# Interface replacements in a minibinder against a DUF3368 domain-containing protein

The target was a DUF3368 domain-containing protein.

Target sequence: MGKIETAISNSGPLIHLSQIESFGLLGIIKNIYITKEVFDEVCSFSLPGSKEVKKSSNIKVKDLNYKAKDLSRLISDKYSLDLGEATSISLAKQEKINLFLTDDLSAKVVAKEFGLQVHGSIGIILRAFRVGVLKKQDVIRSVQNLHKKSSMFITADLISYVIKQIEKA

Starting binder sequence: QLSFQEMIYYVDKYASPEDKEKLQKKMGGMSLFDFYKKIGVGDDDDDDSPYSNKELLQMMEDLRPELKKIIKKLQ

Predicted starting complex, target first:
């Protein structure tokens, strides 16, 4: 059960895991690359996660080259993704990084079309369980807190479904 | 503007039953919850899915303008 080597992250997981006091779960990933657009979104508005992003040694801002900037514009136009999402997918292709973290449903489906493996905040919590960082009870509490304490747009029905799947495991 | 999941969230919570029924009919009987569950929580390696990722993309693009119309009514 080793660390995941590198992932690209959108703003959602950074914000939502901070809101539930679980930003540290991102430590199961050795390196996290973010775009300047994602950094600015979280840090220029002092959103939840801003302090953690600035202080975390495993989070690095990476620049897009000219090709990746062009790709991000095509992605944004074609799939109606915001700039943070489009630049993040383009950065993944530029760096040849396979793992993408997002809580945005459109970005998830689009990123899979670009061959990326995609996980959200729930996926990080579940991975933390699989690698032994969290016990089952802590996982259930964390998923409940995503609904109760975070700005993540998720229905109560979906949270209940996820908890039922965790309880069966 | 609003993300896709924000539109689903607000439509699920606030749209009329009539508007929700119209969306479900356009989705071949699939509810917003089933679609949200399929995209949002589904296993990355779910080979039993009846839909390819390209089909999910197309469904999402077809839904987007309908969700926007409903959101506009709610404003």
């Amino acid at each position: 059960m080793g660390k995941i080597e590198t992932a690209i992250s959108n703003s959602g997981p950074l914000i939502h895991l901070s809101q539930i006091e679980s930003f540290g779960l991102l430590g199961i990933i050795k390196n996290i690359y973010i775009t300047k657009e994602v950094f600015d979104e979280v840090c220029s508005f002092s959103l939840p996660g801003s302090k953690e992003v600035k202080k975390s040694s495993n989070i690095k801002v990476k620049d897009l080259n000219y090709k990746a900037k062009d790709l991000s514009r095509l992605i944004s136009d074609k799939y109606s993704l915001d700039l943070g999402e489009a630049t993040s997918i383009s950065l993944a292709k530029q760096e040849k990084i396979n793992l993408f973290l997002t809580d945005d449903l459109s970005a998830k489906v689009v990123a899979k079309e670009f061959g990326l493996q995609v996980h959200g905040s729930i996926g990080i919590i579940l991975r933390a369980f699989r690698v032994g960082v969290l016990k089952k009870q802590d996982v259930i509490r964390s998923v409940q807190n995503l609904h109760k304490k975070s700005s993540m747009f998720i229905t109560a029905d979906l949270i209940s479904y996820v908890i039922k799947q965790i309880e069966k495991a | 503007q609003l993300s896709f999941q924000e539109m689903i969230y607000y439509v699920d919570k606030y749209a009329s039953p009539e508007d929700k029924e119209k969306l479900q009919k356009k989705m071949g009987g699939m509810s917003l919850f089933d679609f949200y569950k399929k995209i949002g929580v589904g296993d990355d390696d779910d080979d039993d899915s009846p839909y390819s990722n390209k089909e999910l993309l197309q469904m999402m693009e077809d839904l987007r303008p309908e969700l926007k119309k409903i959101i506009k009514k709610l404003q």

All structures and outcomes reflect how a predictive model saw the interface, and none was measured experimentally.

## 1. Met60Val and Glu61Ile

The first mutant altered binder helix 4, where Met60 rested on target Ser106 and Glu61 grazed Lys78 and Tyr79. The model rated it far less likely to bind than the starting design, which remained the running best. No reliable complex emerged. Two β-branched residues may have strained the helix, but their effects were not separated.

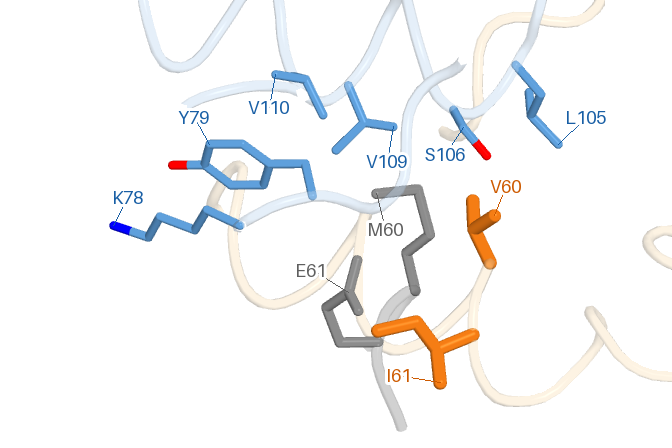
Met60Val and Glu61Ile, with old side chains in gray, new ones in orange and target residues, including Lys78, Tyr79 and Ser106, in blue. Dashes in these pictures mark polar contacts in a single prediction; the text counts only contacts that most of the models share.

## 2. Asp12Glu and Met60Glu

Binder Asp12, in helix 1, had no consistent partner, while Met60 touched target Ser106. Predicted binding became much less likely, and the mutant was dropped. The model could not place it with confidence, possibly because a charge at position 60 suited nearby target Val109 and Val110 poorly.

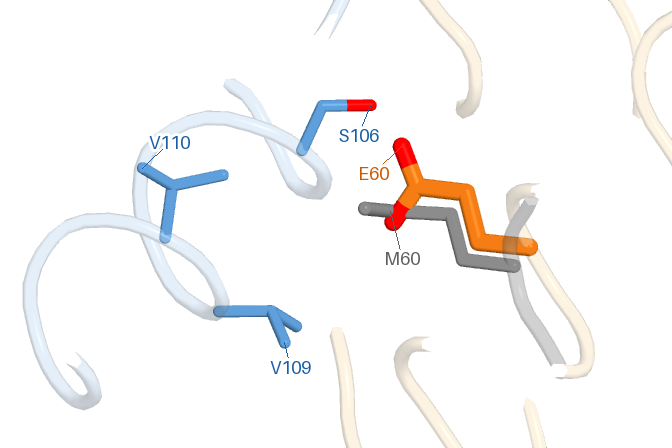
Met60Glu, overlaid on the earlier design's pose, near target Ser106, Val109 and Val110.

## 3. Lys54Ser

Lys54, in binder helix 4, lay against target Glu113 and formed a salt bridge with it. By the model, this mutant was less likely to bind than the running best. Ser54 hydrogen-bonded to Glu113, but a neutral hydroxyl probably could not make up for the lost charge pair. Binder Tyr10 and Tyr36 also lost contacts with target Phe153.

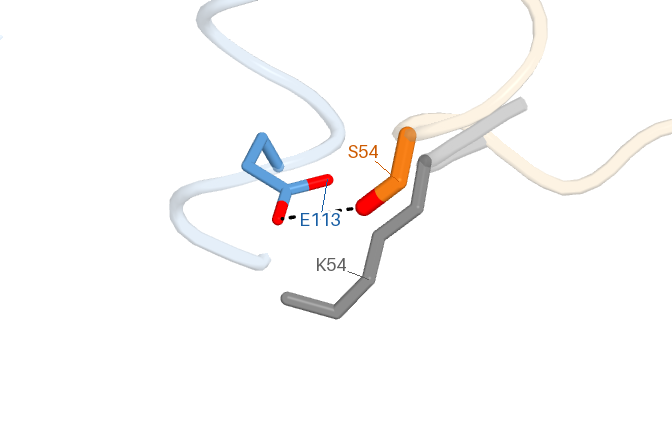
Lys54Ser beside target Glu113.

## 4. Gln5Phe and Tyr9His

In binder helix 1, Gln5 hydrogen-bonded to the target backbone at Asp103 and Leu105, and Tyr9 leaned on Phe153 and Thr155. The pair made binding less likely in the model and was not kept. His9 retained both partners, whereas Phe5 touched Leu105 without the hydrogen bonds. Their loss was a plausible cause, although His9 may have contributed.

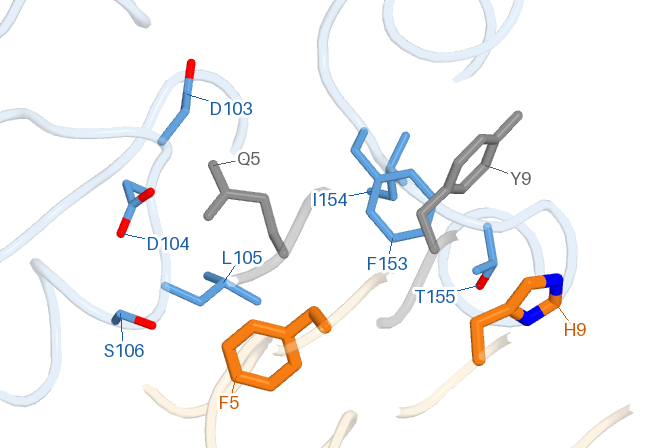
Gln5Phe and Tyr9His with target Asp103, Leu105, Phe153 and Thr155.

## 5. Glu6Ala, Phe33Gly and Tyr36His

Glu6, in binder helix 1, touched target Phe153. In helix 3, Phe33 met target Asp157 and Leu158, while Tyr36 contacted Leu105, Thr155 and Leu158 and hydrogen-bonded to the Phe153 backbone. The mutant was judged far less likely to bind. It had no dependable docking position, perhaps because the smaller side chains removed too much nonpolar surface and glycine loosened the helix.

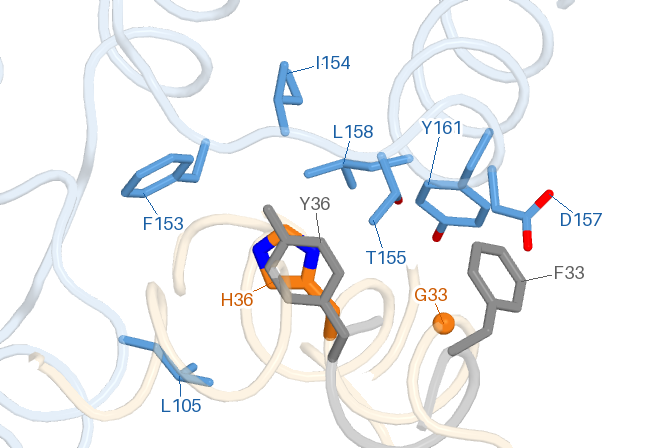
Tyr36His and Phe33Gly near target Leu105, Thr155, Asp157 and Leu158.

## 6. Phe4Leu, Ile39Glu and Leu57Phe

Binder Phe4, in helix 1, brushed target Leu105 and Ser106. Ile39, in helix 3, contacted target Leu105 and Val109, and Leu57, in helix 4, met Tyr79, Val109 and Glu113. The computed likelihood of binding fell sharply. The complex was left uncertain; a charge facing nonpolar residues or crowding at position 57 could have been responsible.

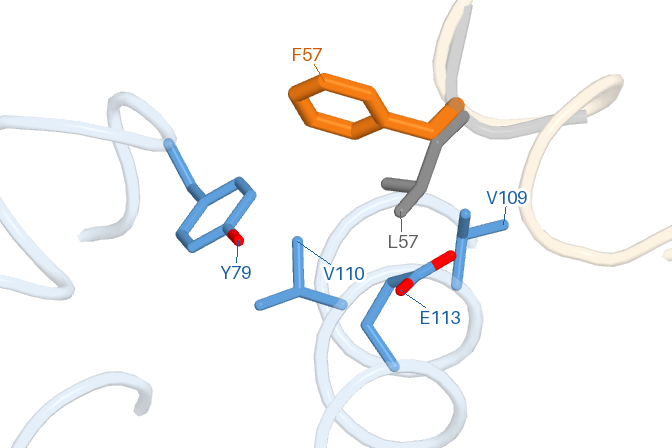
Leu57Phe among target Tyr79, Val109, Val110 and Glu113.

## 7. Tyr10Leu, Tyr36Met and Arg64Ser

Binder Tyr10, in helix 1, touched target Phe153, Tyr36 bonded to that residue's backbone, and Arg64, in helix 4, reached target Ser80. Binding was far less likely by the model, leaving the starting design as the running best. No trustworthy arrangement was found. Methionine lacks tyrosine's ring and hydroxyl, which may have mattered, but no replacement was isolated.

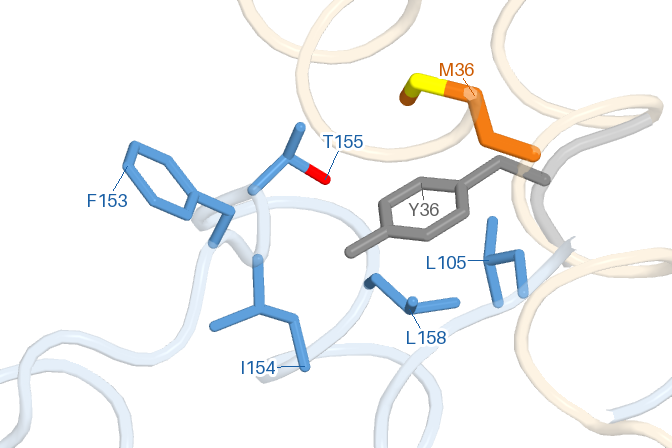
Tyr36Met, superimposed on the earlier design's pose, near target Leu105, Phe153, Thr155 and Leu158.

## 8. Gln5Asn and Ile39Val

Both replacements shortened a binder side chain by one carbon. Gln5 had bonded to the target backbone at Asp103 and Leu105, and Ile39 had covered Leu105 and Val109. The model found this mutant more likely to bind, and it became the running best.

Asn5 preserved the hydrogen bonds and also touched target Asp104, while Val39 kept both nonpolar partners. The backbone bond to target Lys108 shifted from binder position 39 to Gly40. The shorter residues may have allowed a closer fit, though neither could be credited alone.

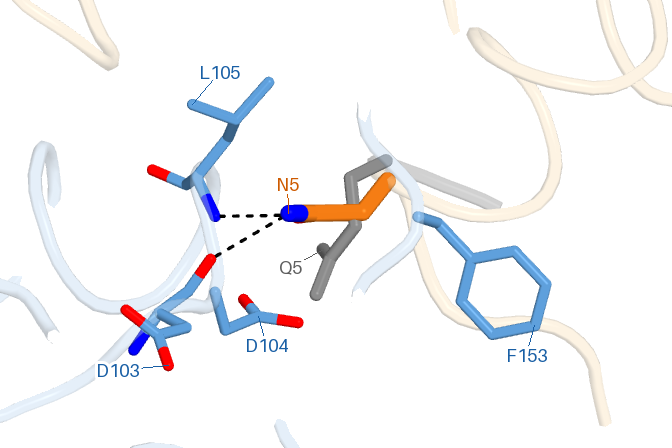
Gln5Asn with target Asp103, Asp104, Leu105 and Phe153.

## 9. Glu6Gln, Asp12Glu and Leu56Gln

In the running best, Glu6 contacted target Phe153, Asp12 now met target Thr155, and Leu56, in helix 4, skimmed target Val109. Modelled binding was about as likely as before, and the replacements were not adopted. Gln6 stayed on Phe153, Glu12 eased away from Thr155, and Gln56 hydrogen-bonded to target Lys112. Gains and losses may have cancelled.

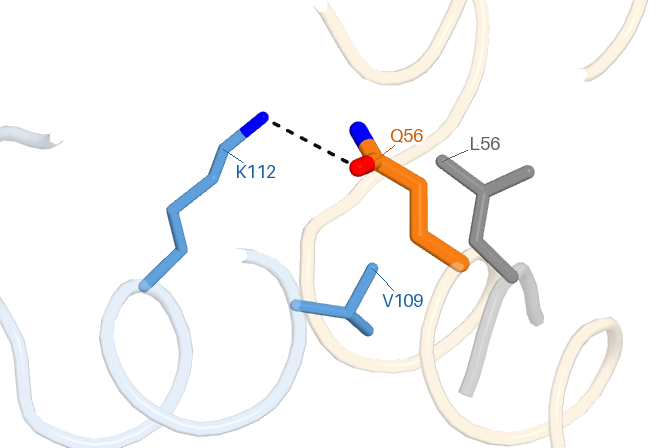
Leu56Gln beside target Val109 and Lys112.

## 10. Tyr9Gly and Asn53Arg

Binder Tyr9 lay across target Phe153, Ile154 and Thr155. Asn53, in helix 4, hydrogen-bonded to target Glu113 and the Val109 backbone and touched Lys112. This mutant came out much less likely to bind, and the model could not position it reliably. Removing the ring, or forcing a long cation beside Lys112, could each have disrupted the fit.

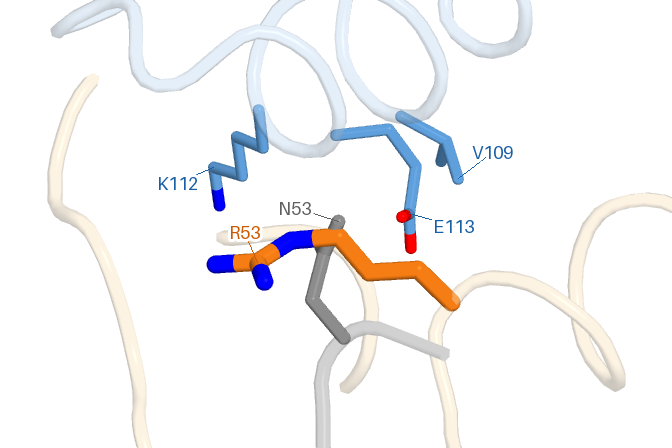
Asn53Arg near target Val109, Lys112 and Glu113.

## 11. Glu6Val

This single replacement changed a helix 1 residue that rested against target Phe153. It made predicted binding far less likely and was discarded. Val6 still touched Phe153, so the contacts did not explain the drop. Valine's weak preference for helices was one possible cause, consistent with the apparent tolerance of glutamine here.

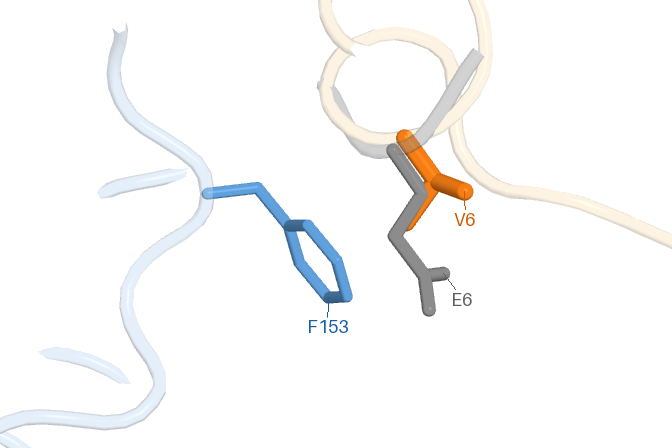
Glu6Val against target Phe153.

## 12. Asn5His and Asp44Tyr

Binder Asn5 held the target backbone at Asp103 and Leu105, and Asp44, in a binder loop, hydrogen-bonded to target Gln117. The model considered binding much less likely than for the running best. It offered no credible complex. Either ring may have been too bulky for a site that had held a small polar group.

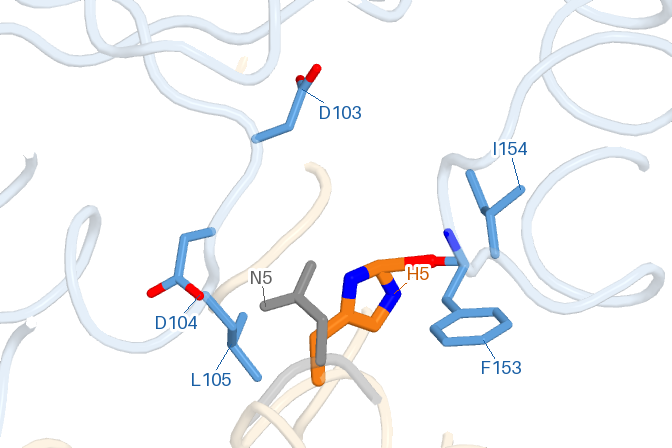
Asn5His near target Asp103, Asp104, Leu105 and Phe153.

## 13. Phe4Leu

Binder Phe4 sat against target Leu105 in the running best. With leucine there, the design was far more likely to bind by the model, and the replacement was carried forward. Leu4 kept the Leu105 contact, while binder Val39 gained contact with target Lys108 and Asn53 bonded to the Lys112 backbone; some contacts elsewhere were lost. The smaller side chain may have let the helices settle better. The result also suggested that the other replacements had caused the decline in mutant 6, although the background differed.

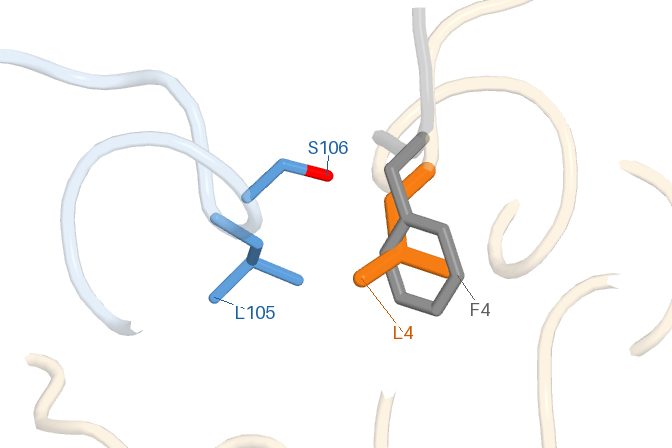
Phe4Leu beside target Leu105 and Ser106.

## 14. Leu2Met, Gly40Glu and Val41Leu

Leu2, in a binder loop, had no lasting target contact. In helix 3, the Gly40 backbone bonded to target Lys108, and Val41 touched target Val162. Binding became more likely in the model, making this mutant the running best.

Met2 remained unengaged. Glu40 added a salt bridge to target Lys108 and lay along Leu105 and Leu158, despite approaching the negative Asp103. Leu41 reached target Ile122, Leu158, Tyr161 and Val162. Charge pairing and fuller nonpolar packing were both plausible contributors, but were not tested separately.

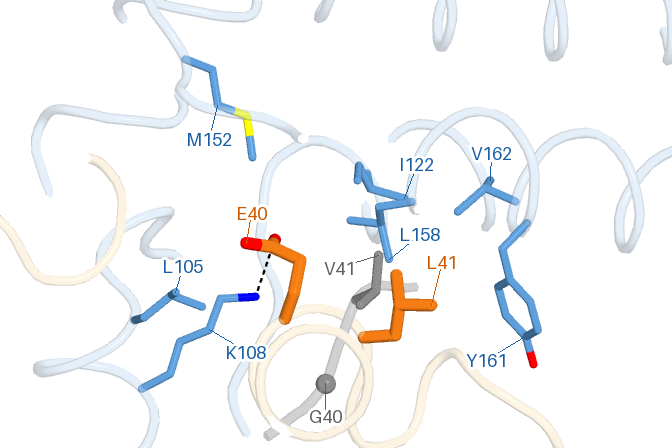
Val41Leu and Gly40Glu with target Lys108, Ile122, Leu158, Tyr161 and Val162.

## 15. Asn5Phe

Binder Asn5 still hydrogen-bonded to the target backbone at Asp103 and Leu105. Phenylalanine left the design far less likely to bind, according to the model, and was not retained. Its ring contacted target Leu105 and Phe153 but made neither bond. As in mutant 4, nonpolar contact apparently could not substitute for the amide.

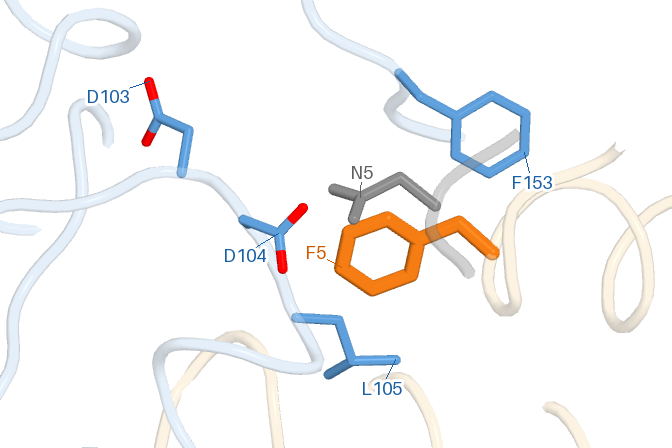
Asn5Phe with target Asp103, Asp104, Leu105 and Phe153.

## Final design and predicted preferences

Mutant 14 was the best overall and was predicted to be far more likely to bind than the start. It carried Leu2Met, Phe4Leu, Gln5Asn, Ile39Val, Gly40Glu and Val41Leu.

Final binder sequence: QMSLNEMIYYVDKYASPEDKEKLQKKMGGMSLFDFYKKVELGDDDDDDSPYSNKELLQMMEDLRPELKKIIKKLQ

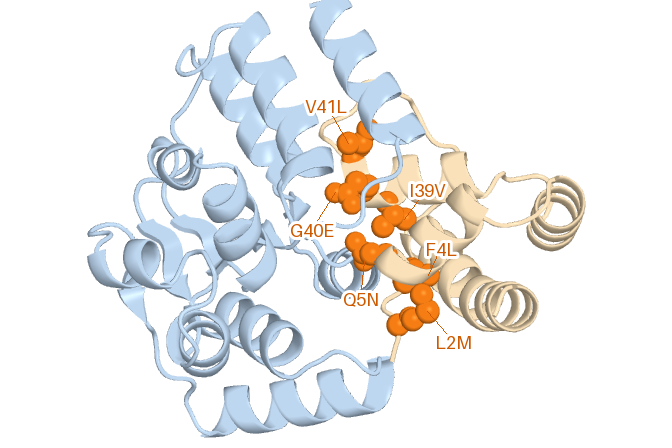
The final complex, with the target in pale blue, the binder in pale orange and the replaced side chains as orange spheres.

Single replacements gave the clearest guidance. The predictions favored leucine over phenylalanine at binder position 4, against target Leu105, and an amide at position 5 to bond with the target backbone. They also preferred glutamate to valine at position 6, and lysine to serine at position 54, opposite target Glu113.

Evidence elsewhere came from combined replacements and was less certain. The favored binder kept aromatic residues at positions 9, 33 and 36 over the target stretch from Phe153 to Leu158. It placed nonpolar side chains at 39, 57 and 60 around target Val109, and leucine at 41 against Ile122 and Val162. Binder Glu40 paired with target Lys108, and the small polar Asn53 bonded to Glu113. Changes to avoid, by these predictions, were rings at position 5, valine at 6, loss of the aromatic contacts or of the Lys54 charge, and probably acidic residues at 39 or 60.